Interviewer: The starting design is an antibody Fv against a YozE family protein from Mesorhizobium.

Target: MTFNEFITSRRVVDNPYGDFIKQAQGDQCFPAIENWEQIVEYIRDRRLRRGATAAALTVWRHYLSKTRLN

Starting design: VH: QVQLVQSGAEVKKTGSSVKVSCKASGYSGPPPQYHWVRQAPGQALEWMGHFFTRSGEAKYNDKFKGRVTLTVDRSMSTAYMELSSLRSEDTAMYYCKTDSDSRLYWGQGTMVTVSS VL: DIVMTQSPDSLAVSLGERATINCKSSQSLTASSGSKSLITWYQQKPGQPPKLLIYWASNRASGVPDRFSGSGSGTDFTLTISSLQAEDVAVYYCQNPVKPPLTFGQGTKVEIK

The two are predicted to dock like this:
């Protein structure tokens, strides 16, 4: 399962985690993400608000934990 | 105004190399990644690879394994695609593409003609 | 590699009529049952680079008219133009946008009948 596929299956909850999911799901050209550095570059390019990196890290860690268990 | 401007058309001999440039302008910072896509006359689009600007990581289509090198000069906001050991079947229009600010930008294309 | 196979290779449709283009992937582009598929559709006119039409199988890109719609899941996907206009004459490509190599379908040429 790719990170992009993981994003498509997430519910948008009302918290910073959900804010990143909503941003990604609404991005018509969300890049194919293979590692953490690419997410950091995405956040910078899209000029996401302060705190977006921490939220995205939580999403990324959730993805890694789910991928390793399956 | 945001745009990608590619270098001019090239005519090359078989066995030589070509290096196509793709200059990004009007961006508020370097584009996060570049893709290269080619299209032989009357043929389908073919993904060649992509390059992530800051990390310097590249991923290539294995079809071109060993013949394609993607690079970026961040100070010049310019991406490069180099294709070596050219063959007549490499005759194609070569496009660069980036995603910035949730928009896709394509270069105008660079025609590369390979002949004996 | 994921192979993207389009059908038909070309079609001719009368103005105002429905055009239907199919794309089949050699592997599922869906994360799990009920999830959206990561498939992209492009429009390309002669002498121009491709233009994004549809992302995530069914979402229209910004500025794309609502006569364009995408559907499908798993390995089977469809692009529909509900009422063909003269400006819709183009070649249409589906793409795997997520699993390298990011392969395209062979294209479907749409013409006015």
């Amino acid at each position: 399962m790719t990170f992009n596929e993981f994003i498509t299956s997430r519910r948008v909850v009302d918290n910073p985690y959900g804010d990143f999911i909503k941003q990604a799901q609404g991005d018509q050209c969300f890049p194919a993400i293979e590692n953490w550095e690419q997410i950091v570059e995405y956040i910078r390019d899209r000029r996401l608000r302060r705190g977006a990196t921490a939220a995205a890290l939580t999403v990324w860690r959730h993805y890694l934990s789910k991928t390793r268990l399956n | 105004q945001v745009q990608l401007v590619q270098s001019g058309a090239e005519v090359k001999k078989t066995g030589s190399s070509v290096k196509v440039s793709c200059k990004a302008s009007g961006y508020s910072g370097p584009p996060p990644q570049y893709h290269w896509v080619r299209q032989a006359p009357g043929q389908a689009l073919e993904w060649m690879g992509h390059f992530f600007t800051r990390s310097g990581e590249a991923k290539y289509n294995d079809k071109f394994k060993g013949r394609v090198t993607l690079t970026v000069d961040r100070s010049m906001s310019t991406a490069y695609m180099e294709l070596s050991s050219l063959r007549s079947e490499d005759t194609a229009m070569y496009y660069c593409k980036t995603d910035s600010d949730s928009r896709l930008y394509w270069g105008q294309g660079t025609m590369v003609t390979v002949s004996s | 590699d994921i192979v993207m196979t389009q059908s038909p290779d070309s079609l001719a449709v009368s103005l105002g009529e429905r055009a239907t283009i199919n794309c089949k992937s050699s592997q599922s582009l869906t994360a799990s049952s009920g999830s959206k598929s990561l498939i992209t559709w492009y429009q390309q006119k002669p002498g121009q680079p491709p233009k994004l039409l549809i992302y995530w199988a069914s979402n229209r890109a910004s500025g794309v008219p609502d006569r364009f719609s995408g559907s499908g899941s798993g390995t089977d996907f469809t692009l529909t133009i509900s009422s063909l206009q003269a400006e819709d004459v183009a070649v249409y490509y589906c793409q795997n946008p997520v699993k390298p190599p990011l392969t395209f379908g062979q294209g479907t040429k749409v013409e006015i009948k």

Numbering is sequential along each chain. How does it sit?

Designer: All structures and binding effects here are model predictions, not experimental findings. The heavy chain covers the target from Glu34 to Arg47, an acid-rich stretch, and its CDR-H3 also reaches Asp27, Gln28 and Cys29. The light chain rests on the target's N-terminal helix and the region from Gln25 to Gln28.

Interviewer: Does leucine in place of heavy-chain Ser102 impair binding?

Designer: Yes, predicted binding is badly impaired. The serine hydrogen-bonds to target Asp27 and Arg46, and through its backbone to Gln28. The variant has no reliable pose, but I suspect leucine is too bulky for this polar spot.

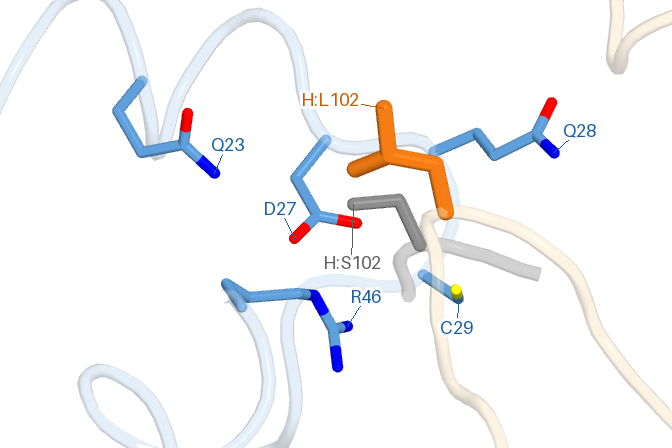
Leucine (orange) in place of heavy-chain Ser102 (gray), laid onto the earlier pose, with target Asp27, Gln28 and Arg46 in blue. These views use one predicted model apiece and draw its polar contacts as dashes; some don't hold up in repeat predictions, and the text doesn't count them.

Interviewer: Compared with the reference, our best design so far, does glutamate in place of heavy-chain Phe52 improve binding?

Designer: No, predicted binding declines sharply. The ring lies against target Gln38, and the variant cannot be placed with confidence. Glutamate probably sacrifices that packing while bringing negative charge near target Glu34 and Glu41.

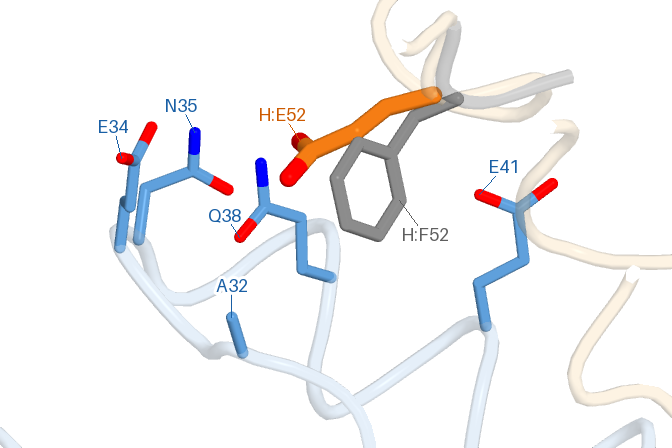
Glutamate in place of heavy-chain Phe52, laid onto the earlier pose near target Glu34, Gln38 and Glu41.

Interviewer: Do tyrosine in place of heavy-chain Lys59 and methionine in place of light-chain Trp56 make a weaker binder?

Designer: Yes, much weaker in the model. The lysine forms a salt bridge with target Glu34, and the tryptophan covers Ile7, Thr8 and Gln25. Tyrosine cannot supply the charge, but with two mutations and no dependable pose, I cannot assign blame.

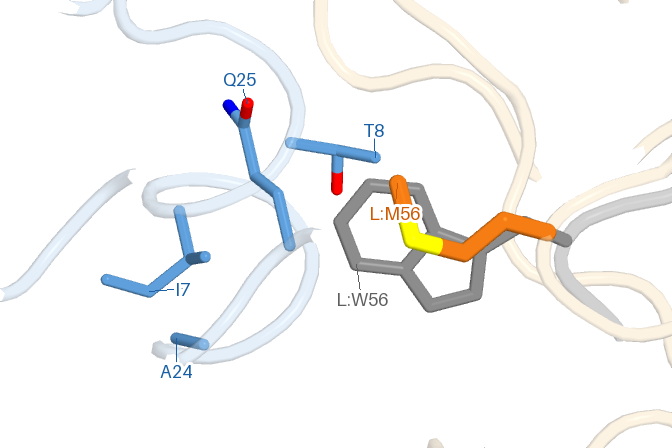
Methionine in place of light-chain Trp56, with target Ile7, Thr8 and Gln25.

Interviewer: Does threonine in place of heavy-chain Ser100 strengthen binding?

Designer: No, predicted binding stays about the same. Both hydroxyls hydrogen-bond to target Asp45, and the extra methyl seems to add nothing. Serine stays.

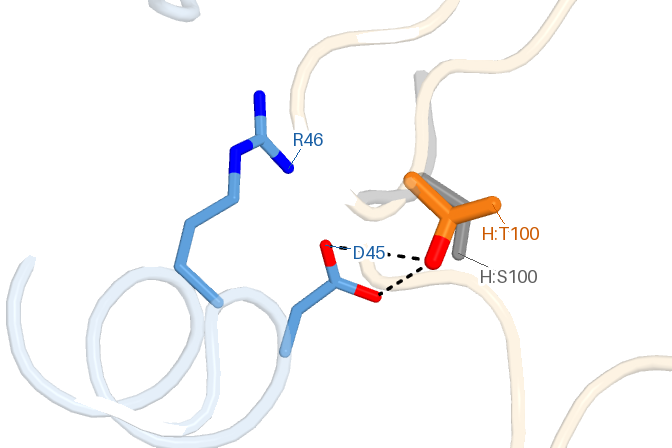
Threonine in place of heavy-chain Ser100, with target Asp45 and Arg46.

Interviewer: What is your estimate for tyrosine in place of heavy-chain Ser100?

Designer: It weakens binding, by this estimate. The hydrogen bond to target Asp45 disappears, and the ring only grazes Asp45, Arg46 and Arg47. The position seems to suit a small residue.

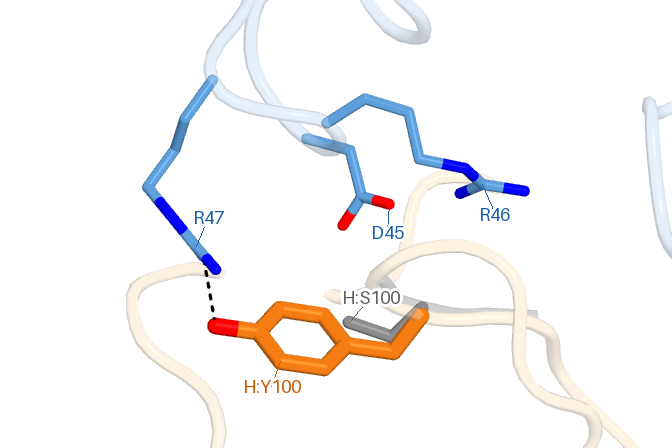
Tyrosine in place of heavy-chain Ser100, with target Asp45, Arg46 and Arg47.

Interviewer: Do asparagine in place of heavy-chain Lys59 and isoleucine in place of heavy-chain Leu104 impair binding?

Designer: Yes, severely, the model predicts. Asparagine cannot keep the salt bridge to target Glu34, and isoleucine's branching could disturb the leucine's fit against Cys29. No trustworthy pose emerges, and either mutation could be responsible.

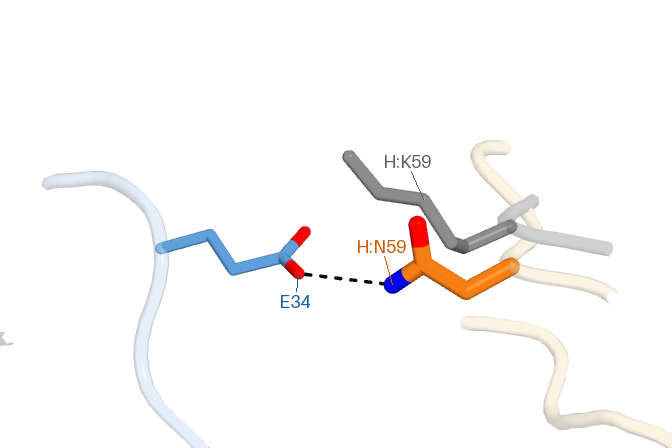
Asparagine in place of heavy-chain Lys59, with target Glu34.

Interviewer: Do serine in place of heavy-chain Arg54 and asparagine in place of light-chain Ser62 improve on the reference?

Designer: No, predicted binding is on a par, so neither is kept. The arginine touches target Glu41 and Arg44, with a backbone hydrogen bond to Glu41. Serine still touches and hydrogen-bonds to Glu41, giving up both the packing and the like-charge encounter with Arg44. The asparagine retains the backbone bond to target Gln28, and heavy-chain Lys59 gains packing against Glu34.

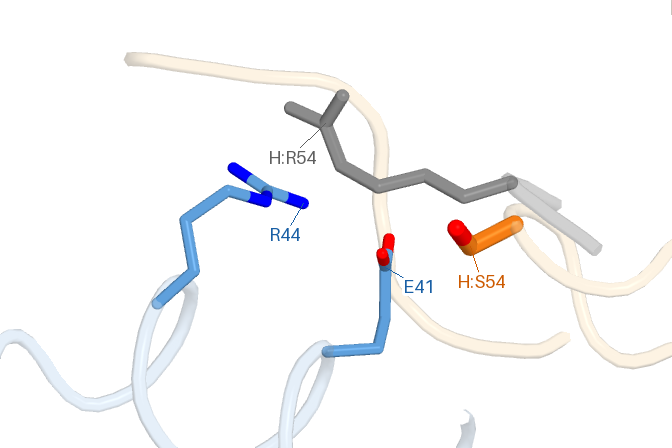
Serine in place of heavy-chain Arg54, with target Glu41 and Arg44.

Interviewer: Do arginine in place of heavy-chain Ser102 and leucine in place of light-chain Lys99 make a weaker binder?

Designer: Yes, far weaker by prediction. Arginine may crowd the serine's spot beside target Arg46, while leucine cannot replace the lysine's salt bridge to Glu5. The pose is too uncertain to show either effect.

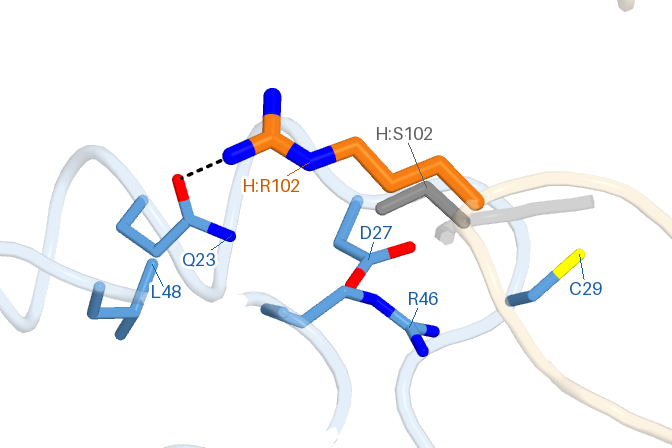
Arginine in place of heavy-chain Ser102, with target Asp27, Cys29 and Arg46.

Interviewer: Do glycine in place of heavy-chain Arg54 and proline in place of light-chain Leu38 strengthen binding?

Designer: No, modelled binding gets much weaker, with no convincing pose. Glycine has no side chain to lay against target Glu41. The leucine sits on target Asn4, Glu5 and Thr8, and proline could lose that fit and distort CDR-L1. This round cannot separate the two.

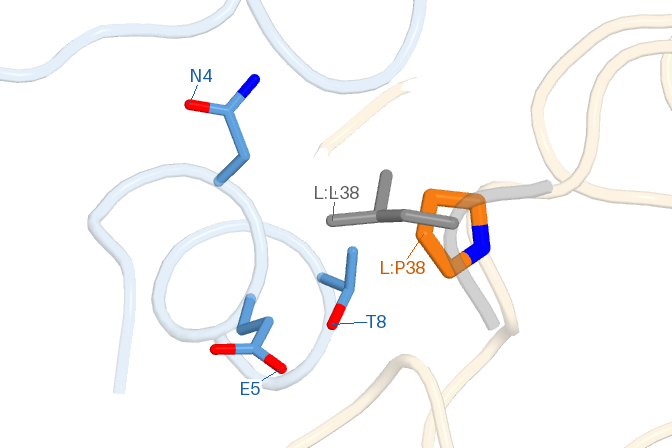
Proline in place of light-chain Leu38, with target Asn4, Glu5 and Thr8.

Interviewer: Does glutamate in place of heavy-chain Arg54 strengthen, weaken or preserve binding?

Designer: It weakens it greatly, by this estimate. It gains a salt bridge with target Arg44, but puts a negative charge against Glu41, and the backbone bond there is lost. I infer that suiting Glu41 matters more, which also fits serine being tolerated.

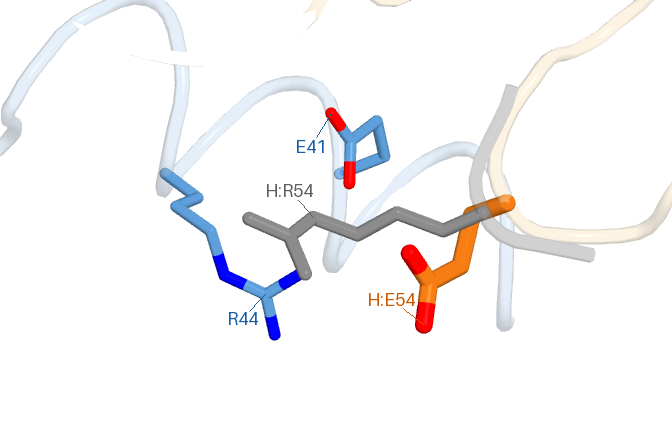
Glutamate in place of heavy-chain Arg54, with target Glu41 and Arg44.

Interviewer: Does glycine in place of heavy-chain Asp101 impair binding?

Designer: No, it improves predicted binding and becomes the reference. Both residues hydrogen-bond to target Asp45 through the backbone, while heavy-chain Arg54 stops packing against Arg44. No new contact explains the gain. Removing an acid near Asp45, or letting the loop bend more freely, may help.

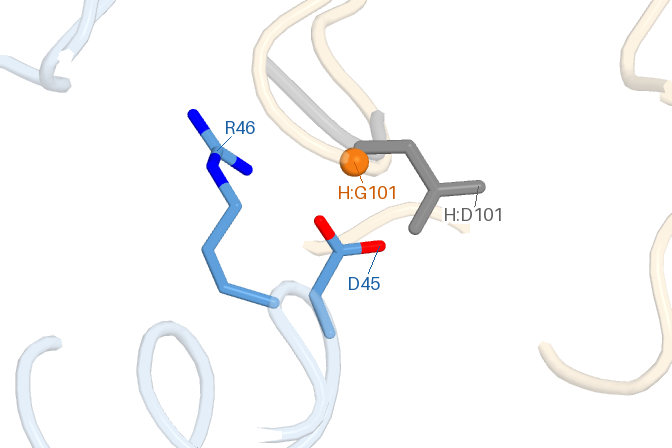
Glycine in place of heavy-chain Asp101, with target Asp45 and Arg46.

Interviewer: Against that reference, do leucine in place of heavy-chain Pro32 and glycine in place of heavy-chain Ser102 improve binding?

Designer: Yes, predicted binding improves, and both carry forward. In that reference the proline packs only against target Asp45. Leucine reaches Pro31, Glu41 and Tyr42 too, and adds a backbone hydrogen bond to Asp45. Glycine keeps the backbone bond to Gln28 but drops the bonds to Asp27 and Arg46.

Elsewhere on the heavy chain, Ser28 gains a backbone bond to target Arg47, Phe52 meets Glu41 and Arg54 regains Arg44, while Ser100 loses its bond to Asp45. Neither mutation can take sole credit, but small size at heavy-chain position 102 appears to matter more than the hydroxyl.

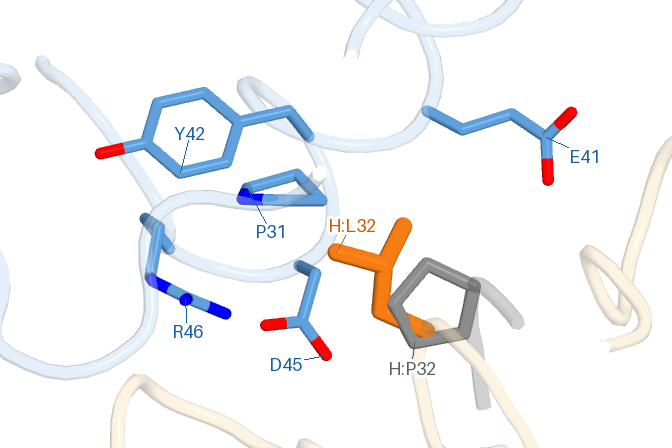
Leucine in place of heavy-chain Pro32, with target Pro31, Glu41, Tyr42 and Asp45.

Interviewer: Does leucine in place of heavy-chain Phe52 make a weaker binder?

Designer: Yes, much weaker in the prediction. The ring now spans target Pro31, Gln38 and Glu41, whereas leucine reaches only Gln38. Heavy-chain Leu32 also loses its backbone bond to Asp45, and heavy-chain Arg54 and Ser55 lose hydrogen bonds to Glu41. The ring seems to brace its neighbours, so hydrophobicity alone falls short.

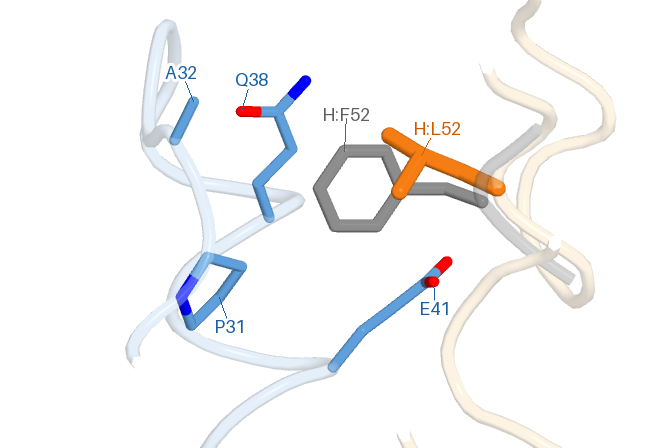
Leucine in place of heavy-chain Phe52, with target Pro31, Gln38 and Glu41.

Interviewer: Does glutamine in place of heavy-chain Glu57 strengthen binding?

Designer: Yes, it strengthens predicted binding and joins the reference. It keeps the hydrogen bonds to target Asn35 and Gln38, adds one to Glu37, and packs against Gln38. An uncharged amide can donate a hydrogen bond to an acid that glutamate would repel, which probably explains the gain.

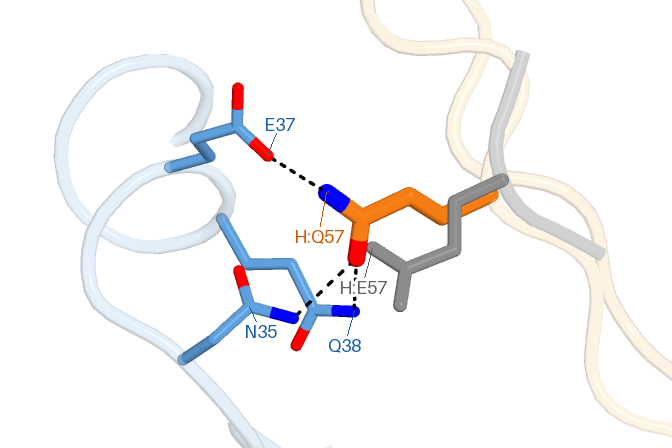
Glutamine in place of heavy-chain Glu57, with target Asn35, Glu37 and Gln38.

Interviewer: What is your estimate for leucine in place of light-chain Trp56?

Designer: It preserves binding, by this estimate, and tryptophan stays. The ring covers target Ile7, Thr8, Ala24 and Gln25, while leucine touches only Gln25. The contacts do not explain why that loss costs so little.

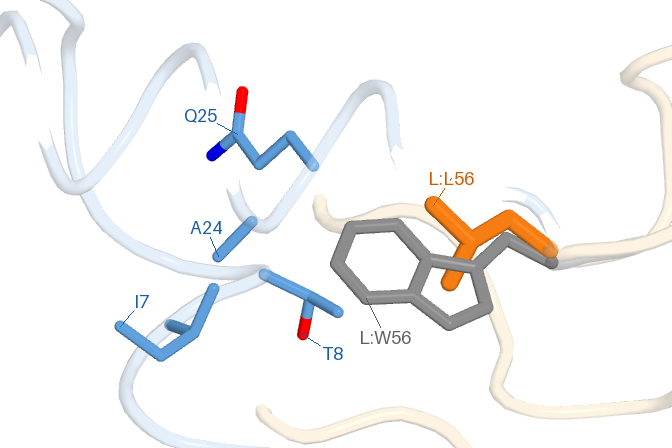
Leucine in place of light-chain Trp56, with target Ile7, Thr8, Ala24 and Gln25.

Interviewer: Do asparagine in place of heavy-chain Leu32 and alanine in place of heavy-chain Gly101 impair binding?

Designer: Yes, predicted binding suffers heavily. Asparagine still touches target Asp45 but loses the backbone bond and the packing on Pro31, Glu41 and Tyr42. Alanine keeps its own backbone bond to Asp45, and heavy-chain Gln57 stops packing against Gln38. The contacts point toward the asparagine, though alanine could also strain the loop.

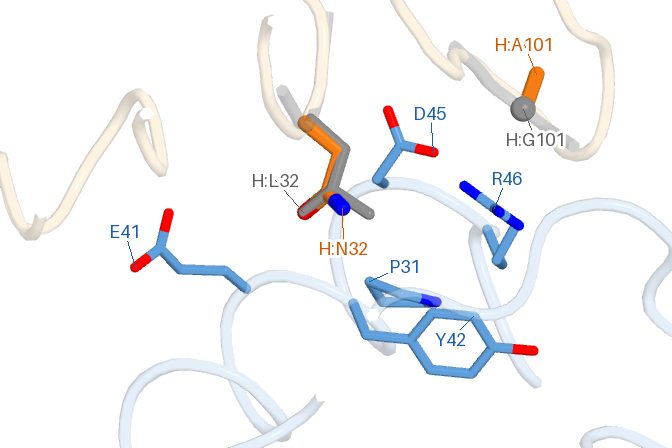
Asparagine in place of heavy-chain Leu32 and alanine in place of heavy-chain Gly101, with target Pro31, Glu41, Tyr42 and Asp45.

Interviewer: Which design is best overall?

Designer: The one carrying heavy-chain Leu32, Gln57, Gly101 and Gly102, with the light chain unchanged. It is predicted to bind far better than the start, and its interface is modelled with confidence.

Final design: VH: QVQLVQSGAEVKKTGSSVKVSCKASGYSGPPLQYHWVRQAPGQALEWMGHFFTRSGQAKYNDKFKGRVTLTVDRSMSTAYMELSSLRSEDTAMYYCKTDSGGRLYWGQGTMVTVSS VL: DIVMTQSPDSLAVSLGERATINCKSSQSLTASSGSKSLITWYQQKPGQPPKLLIYWASNRASGVPDRFSGSGSGTDFTLTISSLQAEDVAVYYCQNPVKPPLTFGQGTKVEIK

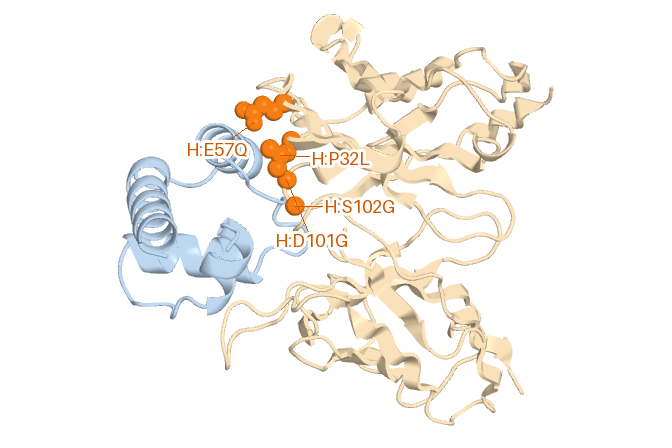
The final complex, with the target pale blue, the binder pale orange and side chains that differ from the start as orange spheres.

Interviewer: What does this target want from a binder?

Designer: The predictions favor packing around target Pro31, Gln38, Glu41 and Tyr42, supplied by an aromatic ring at heavy-chain position 52 and leucine at 32. They favor a neutral amide at heavy-chain 57 and small residues at 100 to 102, with the glycines binding target Asp45 and Gln28 through the backbone.

Heavy-chain Lys59 and light-chain Lys99, which pair with target Glu34 and Glu5, look worth keeping, as do heavy-chain Leu104 and light-chain Leu38, though all were changed only alongside another mutation. Light-chain position 56 tolerates leucine. The predictions argue against acids at heavy-chain 52, 54, 57 and 101, bulk at 100 or 102, and giving up the ring at 52.